# Shaping a nanobody against an AMP-binding enzyme domain

The surface this nanobody covers is a patch of strands with neighbouring loops and helix, largely nonpolar but with an arginine to one side. It belongs to an AMP-binding enzyme C-terminal domain-containing protein from Streptomyces.

Target sequence: MYPAEVEAALSTHPKVRQAAVLGLSDPAWGEQVAAVINATDPADPPTAAGLHDHLHTDLAPYKAPRHWYLADAIPANAMGKIQKFVLRRHQ

Starting nanobody: QVQLVESGGGLVRPGGSLRLSCAASGSILIILEMGWYRQAPGKQRELVARIISIDSTEYADSVKGRFTISRDNAKNAVYLQMNSLKPEDTAVYYCNALVITGDIYDYWGQGTQVTVSS

Here is the predicted structure of the unmutated complex.
Amino acid sequence: MYPAEVEAALSTHPKVRQAAVLGLSDPAWGEQVAAVINATDPADPPTAAGLHDHLHTDLAPYKAPRHWYLADAIPANAMGKIQKFVLRRHQ
Amino acid sequence: QVQLVESGGGLVRPGGSLRLSCAASGSILIILEMGWYRQAPGKQRELVARIISIDSTEYADSVKGRFTISRDNAKNAVYLQMNSLKPEDTAVYYCNALVITGDIYDYWGQGTQVTVSS
């Protein structure tokens, strides 16, 4: 997984102030990429579709995040972290 | 380390409304997801509503059109507006959050009782 590459690509989006890329582990799907976005304007955040389309021109598809989250602030100690977590989304 | 505190439950007549609130506190770096689950006596806990991404929410079919989930990121809070309540909505409602504290963990509140009866 390439957190810094994906974060750099996301930072070029006009609605992205800062991005943190994470790895989420899923027993059925393996490791999946997630991104946490701090929006340039909290009243006009990016959409998941818009972020995905932005990355399409810059990244190979398998590097693109599958999960998109919004945060008001991204602490420095969360940047570039890779986390192992069993995610159960269809309970 | 992280605590979720629910409020707003109670007894209400069929057709009534309640608004549940949940606030997260503690050693929080980032809250990824927040939502509501419920468990009625003798049944398994089930999803009610969850904010699952930057622009996506998920609702149980049984509550669509009646319940609305919302989130206040500045307050680390999630709300559930429950309208047109039915006796079948009677359950303990639990707040849930997926949180980065260092690692990523699920946290659960203690639950709040909602009772819908004549």
């Amino acid at each position: 997984m390439y957190p810094a590459e994906v974060e750099a690509a996301l930072s070029t989006h006009p609605k992205v102030r800062q991005a943190a890329v994470l790895g989420l582990s899923d027993p059925a799907w393996g490791e999946q990429v997630a991104a946490v976005i701090n929006a340039t304007d909290p009243a006009d955040p990016p959409t998941a579709a818009g972020l995905h389309d932005h990355l399409h021109t810059d990244l190979a598809p398998y590097k693109a995040p599958r999960h998109w989250y919004l945060a008001d602030a991204i602490p420095a100690n969360a940047m570039g972290k890779i986390q192992k977590f069993v995610l159960r989304r269809h309970q | 380390q992280v605590q979720l505190v629910e409020s707003g439950g109670g007894l209400v007549r069929p057709g009534g409304s309640l608004r549940l609130s949940c606030a997260a506190s503690g050693s929080i770096l980032i809250i990824l997801e927040m939502g509501w689950y419920r468990q009625a006596p003798g049944k398994q806990r089930e999803l009610v509503a969850r904010i699952i991404s930057i622009d996506s929410t998920e609702y149980a079919d049984s509550v669509k059109g009646r319940f609305t989930i919302s989130r206040d990121n500045a307050k680390n809070a999630v709300y559930l507006q429950m309208n047109s309540l039915k006796p079948e909505d009677t359950a303990v409602y639990y707040c849930n959050a997926l949180v980065i504290t260092g690692d990523i963990y699920d946290y659960w509140g203690q639950g709040t009782q909602v009772t819908v009866s004549s």

Numbering is sequential along each chain, with no antibody scheme applied. At the outset, the binder's CDR1 rests on target V36, Y69 and P75, and its E33 forms a salt bridge with target R89. CDR2 lies against target P46–A48, W68 and L70.

The structures and binding effects, however believable, are all computed rather than measured. Each step mutates the best design so far, called the incumbent.

## Step 1: I30→W/I54→M

The I30→W/I54→M variant, built from the starting design, is predicted to be the weaker binder. In CDR1, I30 packs on target V36 and P75. In CDR2, I54 nestles among target P46, A48, W68 and L70, with a backbone hydrogen bond to W68. The variant cannot be placed reliably, and neither mutation can be blamed alone.

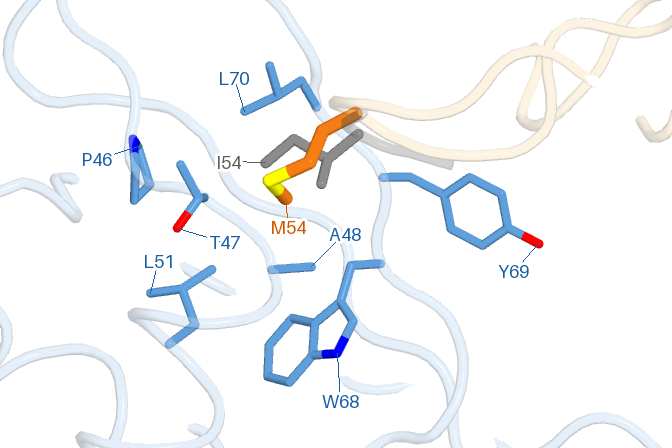
I54→M near target P46, A48, W68 and L70, with the old side chain gray, the new one orange and target residues blue. These views use one predicted model apiece and draw its polar contacts as dashes; the discussion ignores those that don't recur across predictions.

## Step 2: L32→M

The short version for L32→M: likely worse binding. This CDR1 leucine rests against target Y69, whereas the methionine variant finds no convincing position. A compact, branched side chain may suit the ring better than a flexible one.

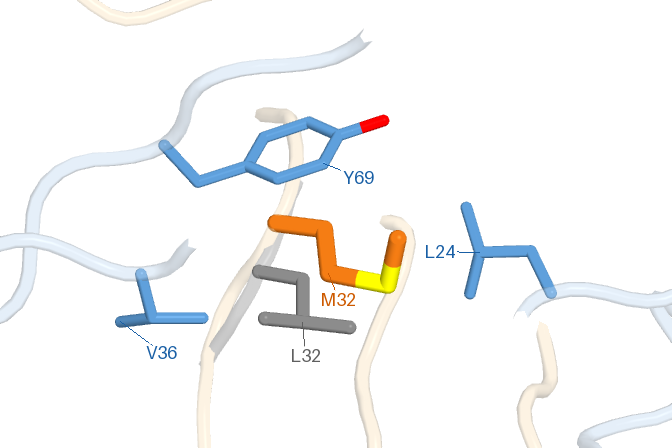
L32→M near target L24, V36 and Y69.

## Step 3: Y105→L

With Y105→L on the binder, predicted binding is about level with the incumbent's. The CDR3 tyrosine has no consistent partner, while leucine reaches target R88. Binder L98, I100 and D106 also gain contacts, but these bring no clear advantage, and the mutation is dropped.

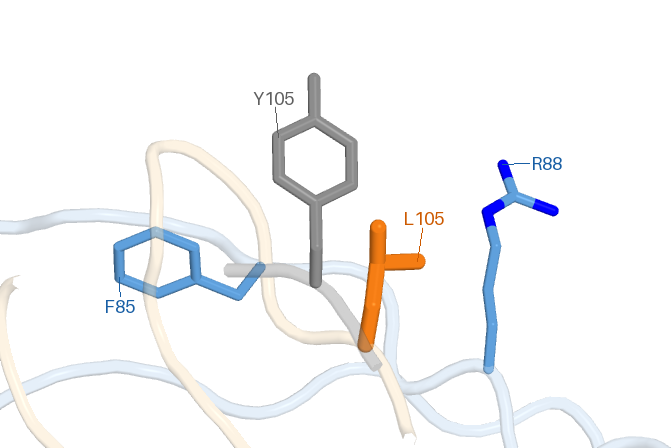
Y105→L near target F85 and R88.

## Step 4: L29→F/I104→M

Carrying L29→F/I104→M, the binder is predicted to outperform the incumbent. In CDR3, I104 only grazes target L24, Q83 and F85. Methionine instead packs against target L24, R88 and R89, and its backbone hydrogen-bonds to that of H90. In CDR1, F29 merely brushes target P75, on which L29 rested, and binder I28 takes up that contact as the nanobody shifts.

Methionine's unbranched reach plausibly helps CDR3 settle, though the two mutations cannot be separated. Both enter the new incumbent.

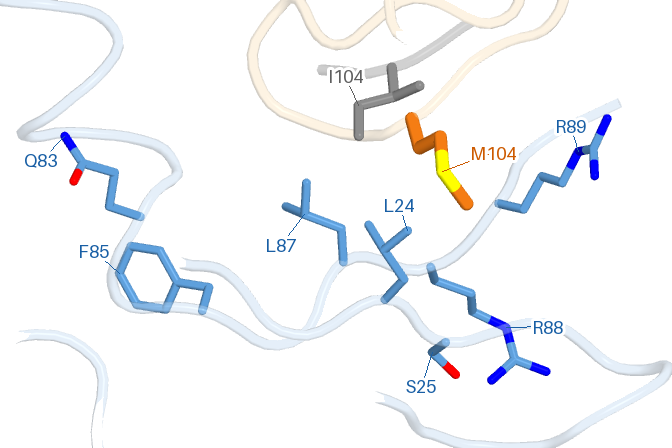
I104→M near target L24, F85, R88 and R89.

## Step 5: E33→Y

Introducing E33→Y is expected to lower binding sharply. The CDR1 glutamate packs against target Y69 and hydrogen-bonds to it. Tyrosine gives up both interactions for a hydrogen bond to target R89, apparently a poor exchange.

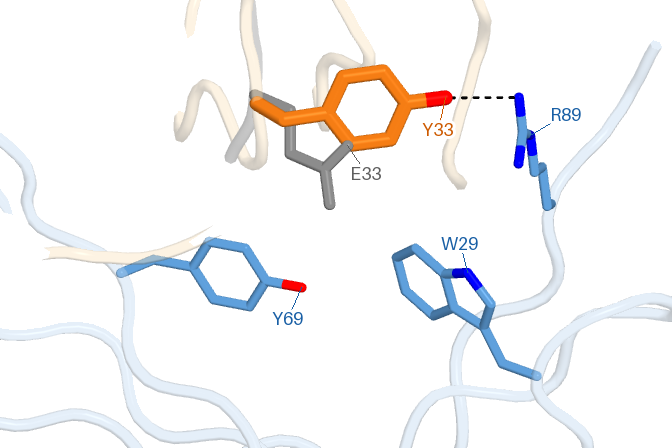
E33→Y near target W29, Y69 and R89.

## Step 6: I30→W/M104→Q

With I30→W/M104→Q, the modelled interaction is severely undermined. I30 sits on target V36, P75 and I82, while tryptophan spreads farther, to A20, L22 and A78, and hydrogen-bonds to the backbone of A73. Glutamine abandons the hold of M104 on target L24 and R88–H90 for F85 and V86.

The binder moves, so broader contact may come at the expense of overall fit. Either mutation could be responsible.

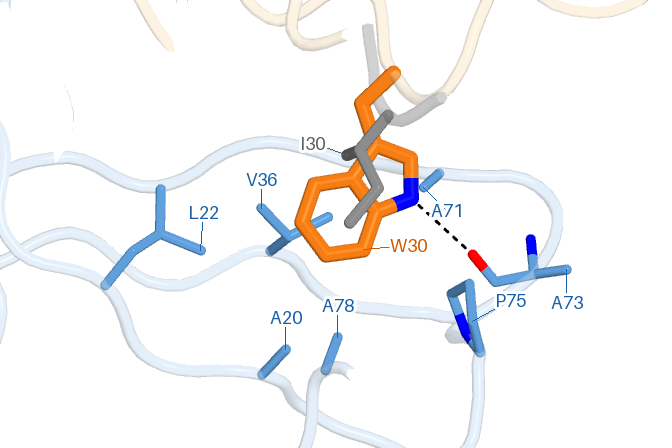
I30→W near target A20, L22, V36, P75 and A78.

## Step 7: S53→T

Built from the incumbent, the S53→T variant is the weaker binder in the prediction. Both residues only skim target W68 and Y69 from CDR2. The added methyl may nudge the loop, since neighbouring I54 loses its contact with target Y69.

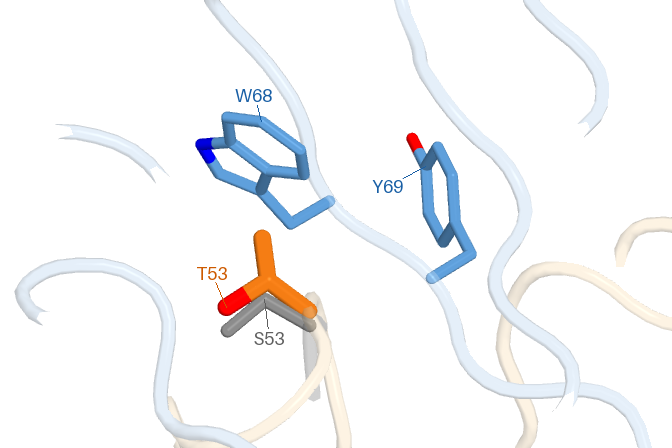
S53→T near target W68 and Y69.

## Step 8: E33→I

In short, E33→I likely binds much worse. Isoleucine cannot supply glutamate's hydrogen bond to target Y69 and hardly meets the ring. The nanobody repositions, and its I54 comes off target P46 and L70. A new salt bridge from binder R50 to target D26 evidently fails to compensate.

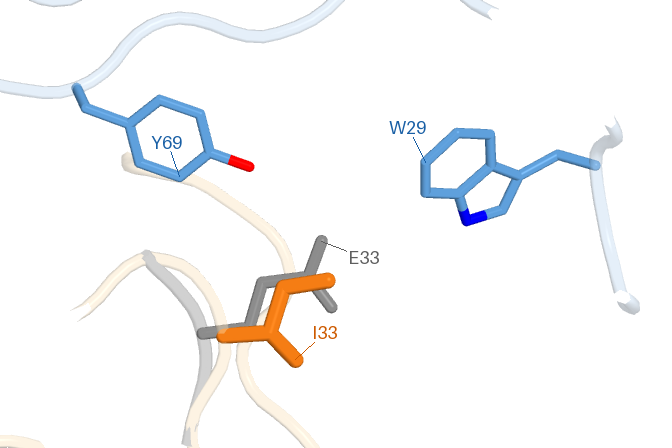
E33→I near target W29 and Y69, with the old binder laid onto the new pose.

## Step 9: I54→W

I54→W sends predicted binding far below the incumbent's. Isoleucine fits among target P46, A48 and W68–L70, but with tryptophan no dependable complex emerges. The indole is probably too bulky for this niche, where the binder's backbone must also approach target W68.

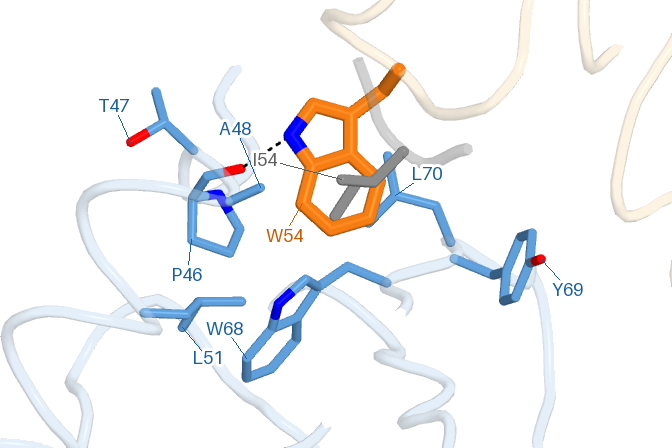
I54→W near target P46, A48, W68, Y69 and L70.

## Step 10: G102→W

The binder carrying G102→W underperforms the incumbent in modelled binding. The CDR3 glycine passes lightly by target I82 and L87, and tryptophan manages only a glancing contact with F85. Binder L98 also leaves target R89. The loop may be surrendering useful flexibility for little packing.

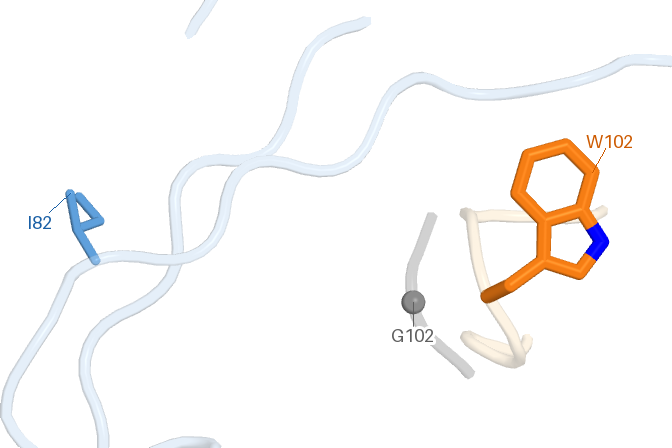
G102→W near target I82.

## Step 11: R50→Y/L98→N

Introducing R50→Y/L98→N is predicted to reduce binding. In CDR2, R50 sits near the like charge of target R89, on which L98 of CDR3 packs. Neither replacement keeps a regular partner, the binder shifts, and its E33 loses the hydrogen bond to target Y69. Any relief from repulsion seems outweighed, though the pairing hides each mutation's share.

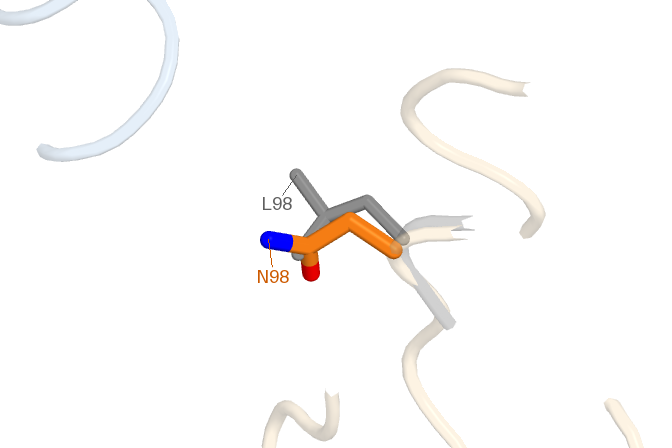
L98→N, with the old binder laid onto the new pose and no target residue near enough to draw.

## Step 12: L98→F/Y105→R

Under L98→F/Y105→R, the computed interaction weakens. Phenylalanine preserves leucine's packing on target R89, but arginine scarcely reaches target H90, against which Y105 now rests. Binder D103 loses its hydrogen bond to that histidine too. A looser grip there could explain the decline, although neither mutation is tested alone.

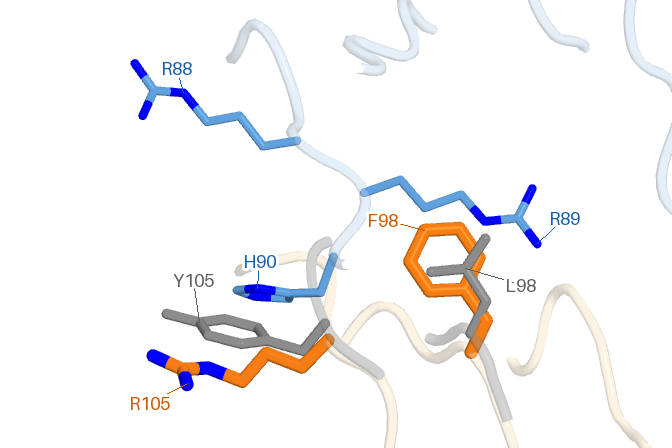
L98→F/Y105→R near target R88, R89 and H90.

## Step 13: S53→D

The S53→D variant is expected to bind more weakly than the incumbent. Aspartate packs on target Y69, which serine only skims, but binder E33 loses both its packing and its hydrogen bond there. As with threonine, a larger residue seems to disturb its neighbours, here perhaps also through charge repulsion.

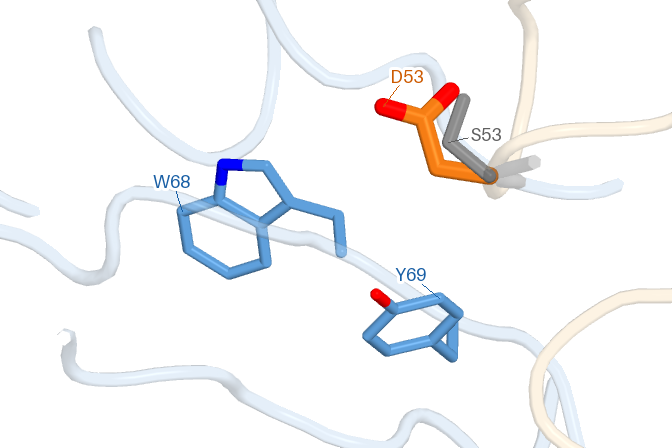
S53→D near target W68 and Y69.

## Step 14: D103→G

The short version for D103→G: likely better binding. The CDR3 aspartate packs on and hydrogen-bonds to target H90, whereas glycine makes no lasting contact. Next door, binder M104 gains packing on target L87. Glycine's backbone freedom may let the loop seat the methionine better, outweighing the lost bond. This variant becomes the incumbent.

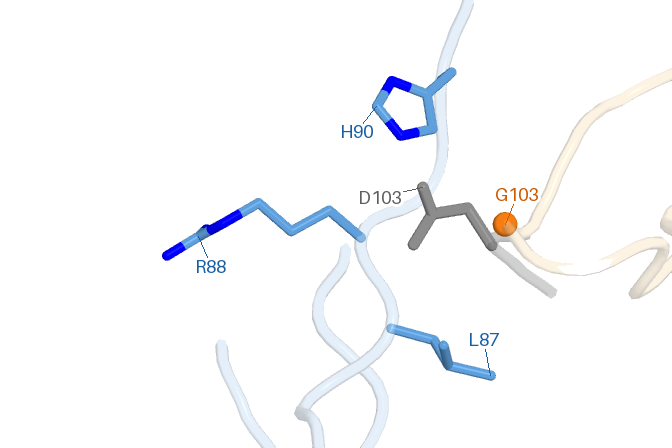
D103→G near target L87, R88 and H90.

## Step 15: I31→P

With I31→P, predicted binding drops steeply. I31 only brushes target L70, so its contacts do not explain why the variant lacks a credible placement. Proline restricts the backbone and removes an amide hydrogen, which could distort CDR1.

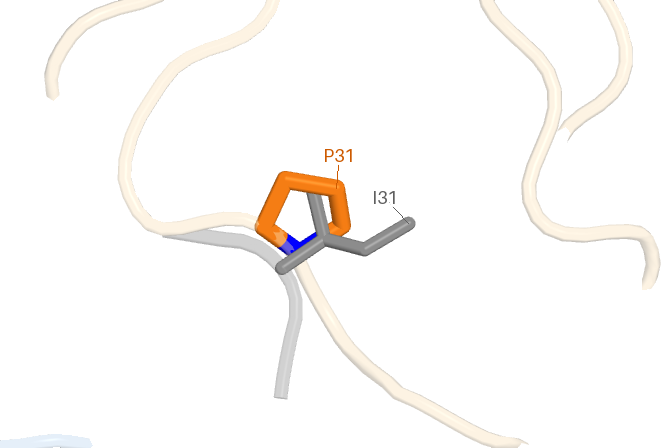
I31→P, with the variant laid onto the earlier pose and no target residue near enough to draw.

## Step 16: E33→V

Carrying E33→V, the binder is predicted to fall short of the incumbent. Valine makes only faint contact with target Y69. Like tyrosine and isoleucine, it forfeits glutamate's hydrogen bond to that residue, which suggests a shared cause.

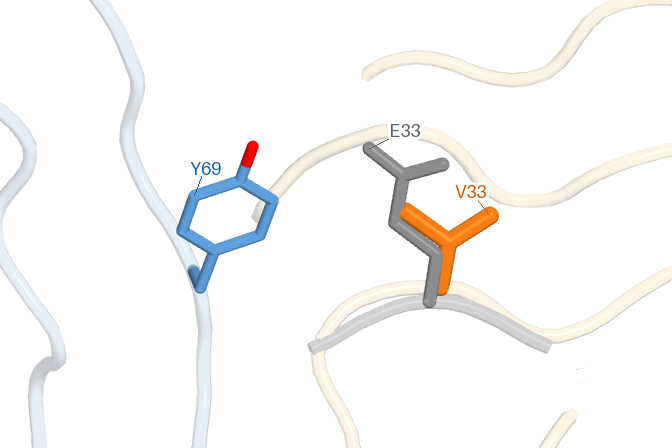
E33→V near target Y69.

## Step 17: G102→L/D106→F

Introducing G102→L/D106→F is expected to cut binding drastically. Leucine trades glycine's light touch on target I82 and L87 for an equally slight one on F85. Phenylalanine packs on target L87 and R89 but sacrifices the salt bridge between D106 and that arginine. The nanobody shifts, pulling its E33 off target Y69. Lost charge pairing and a stiffer CDR3 are both plausible causes.

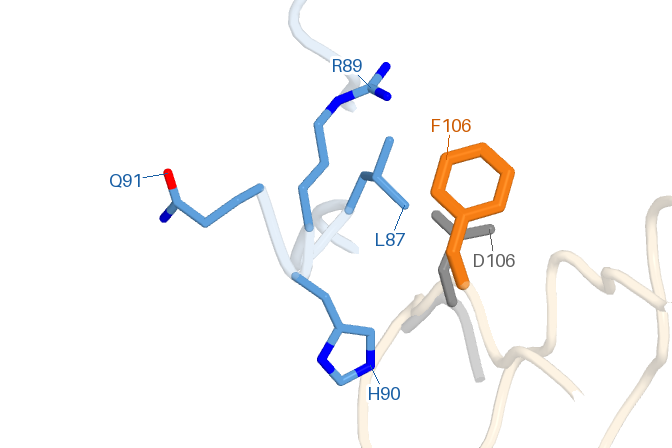
D106→F near target L87, R89, H90 and Q91.

## The final design: L29→F/D103→G/I104→M

The best design overall comes from step 14 and is predicted to bind far better than the start, with moderate confidence in its modelled interface.

Final nanobody: QVQLVESGGGLVRPGGSLRLSCAASGSIFIILEMGWYRQAPGKQRELVARIISIDSTEYADSVKGRFTISRDNAKNAVYLQMNSLKPEDTAVYYCNALVITGGMYDYWGQGTQVTVSS

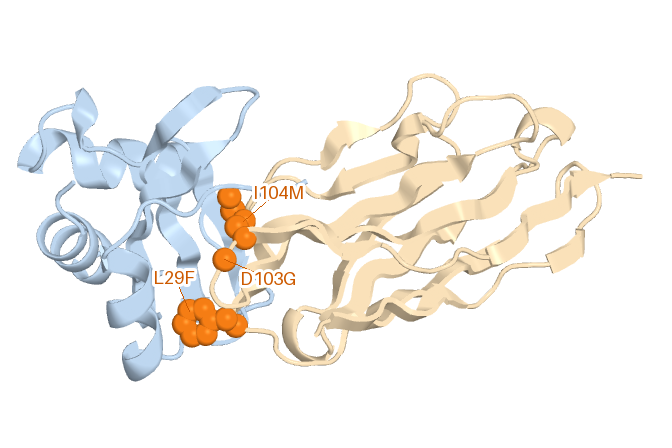
The final complex, with the target pale blue, the binder pale orange and side chains that differ from the start as orange spheres.

## What this target wants

In CDR1, the predictions favor nonpolar residues at 29 and 30: F29 ends up against target P75, A78, M79 and I82, and I30 against V36 and M79. Target Y69 is best served by binder L32 and the hydrogen-bonding E33. In CDR2, a small S53 accompanies the compact I54, which fills the niche beside target W68, while D55 hydrogen-bonds to the backbone of target A48.

In CDR3, the favored arrangement has glycines at 102 and 103, then a long, nonpolar M104 against target L24 and L87–R89. Binder L98 and I100 add packing, Y105 rests on target H90, and the acidic D106 pairs with target R89.

The predictions argue against proline at binder position 31, bulk at 53, 54 or 102, and aromatic or aliphatic replacements for E33. They favor extra contacts only when these leave the existing anchors in place.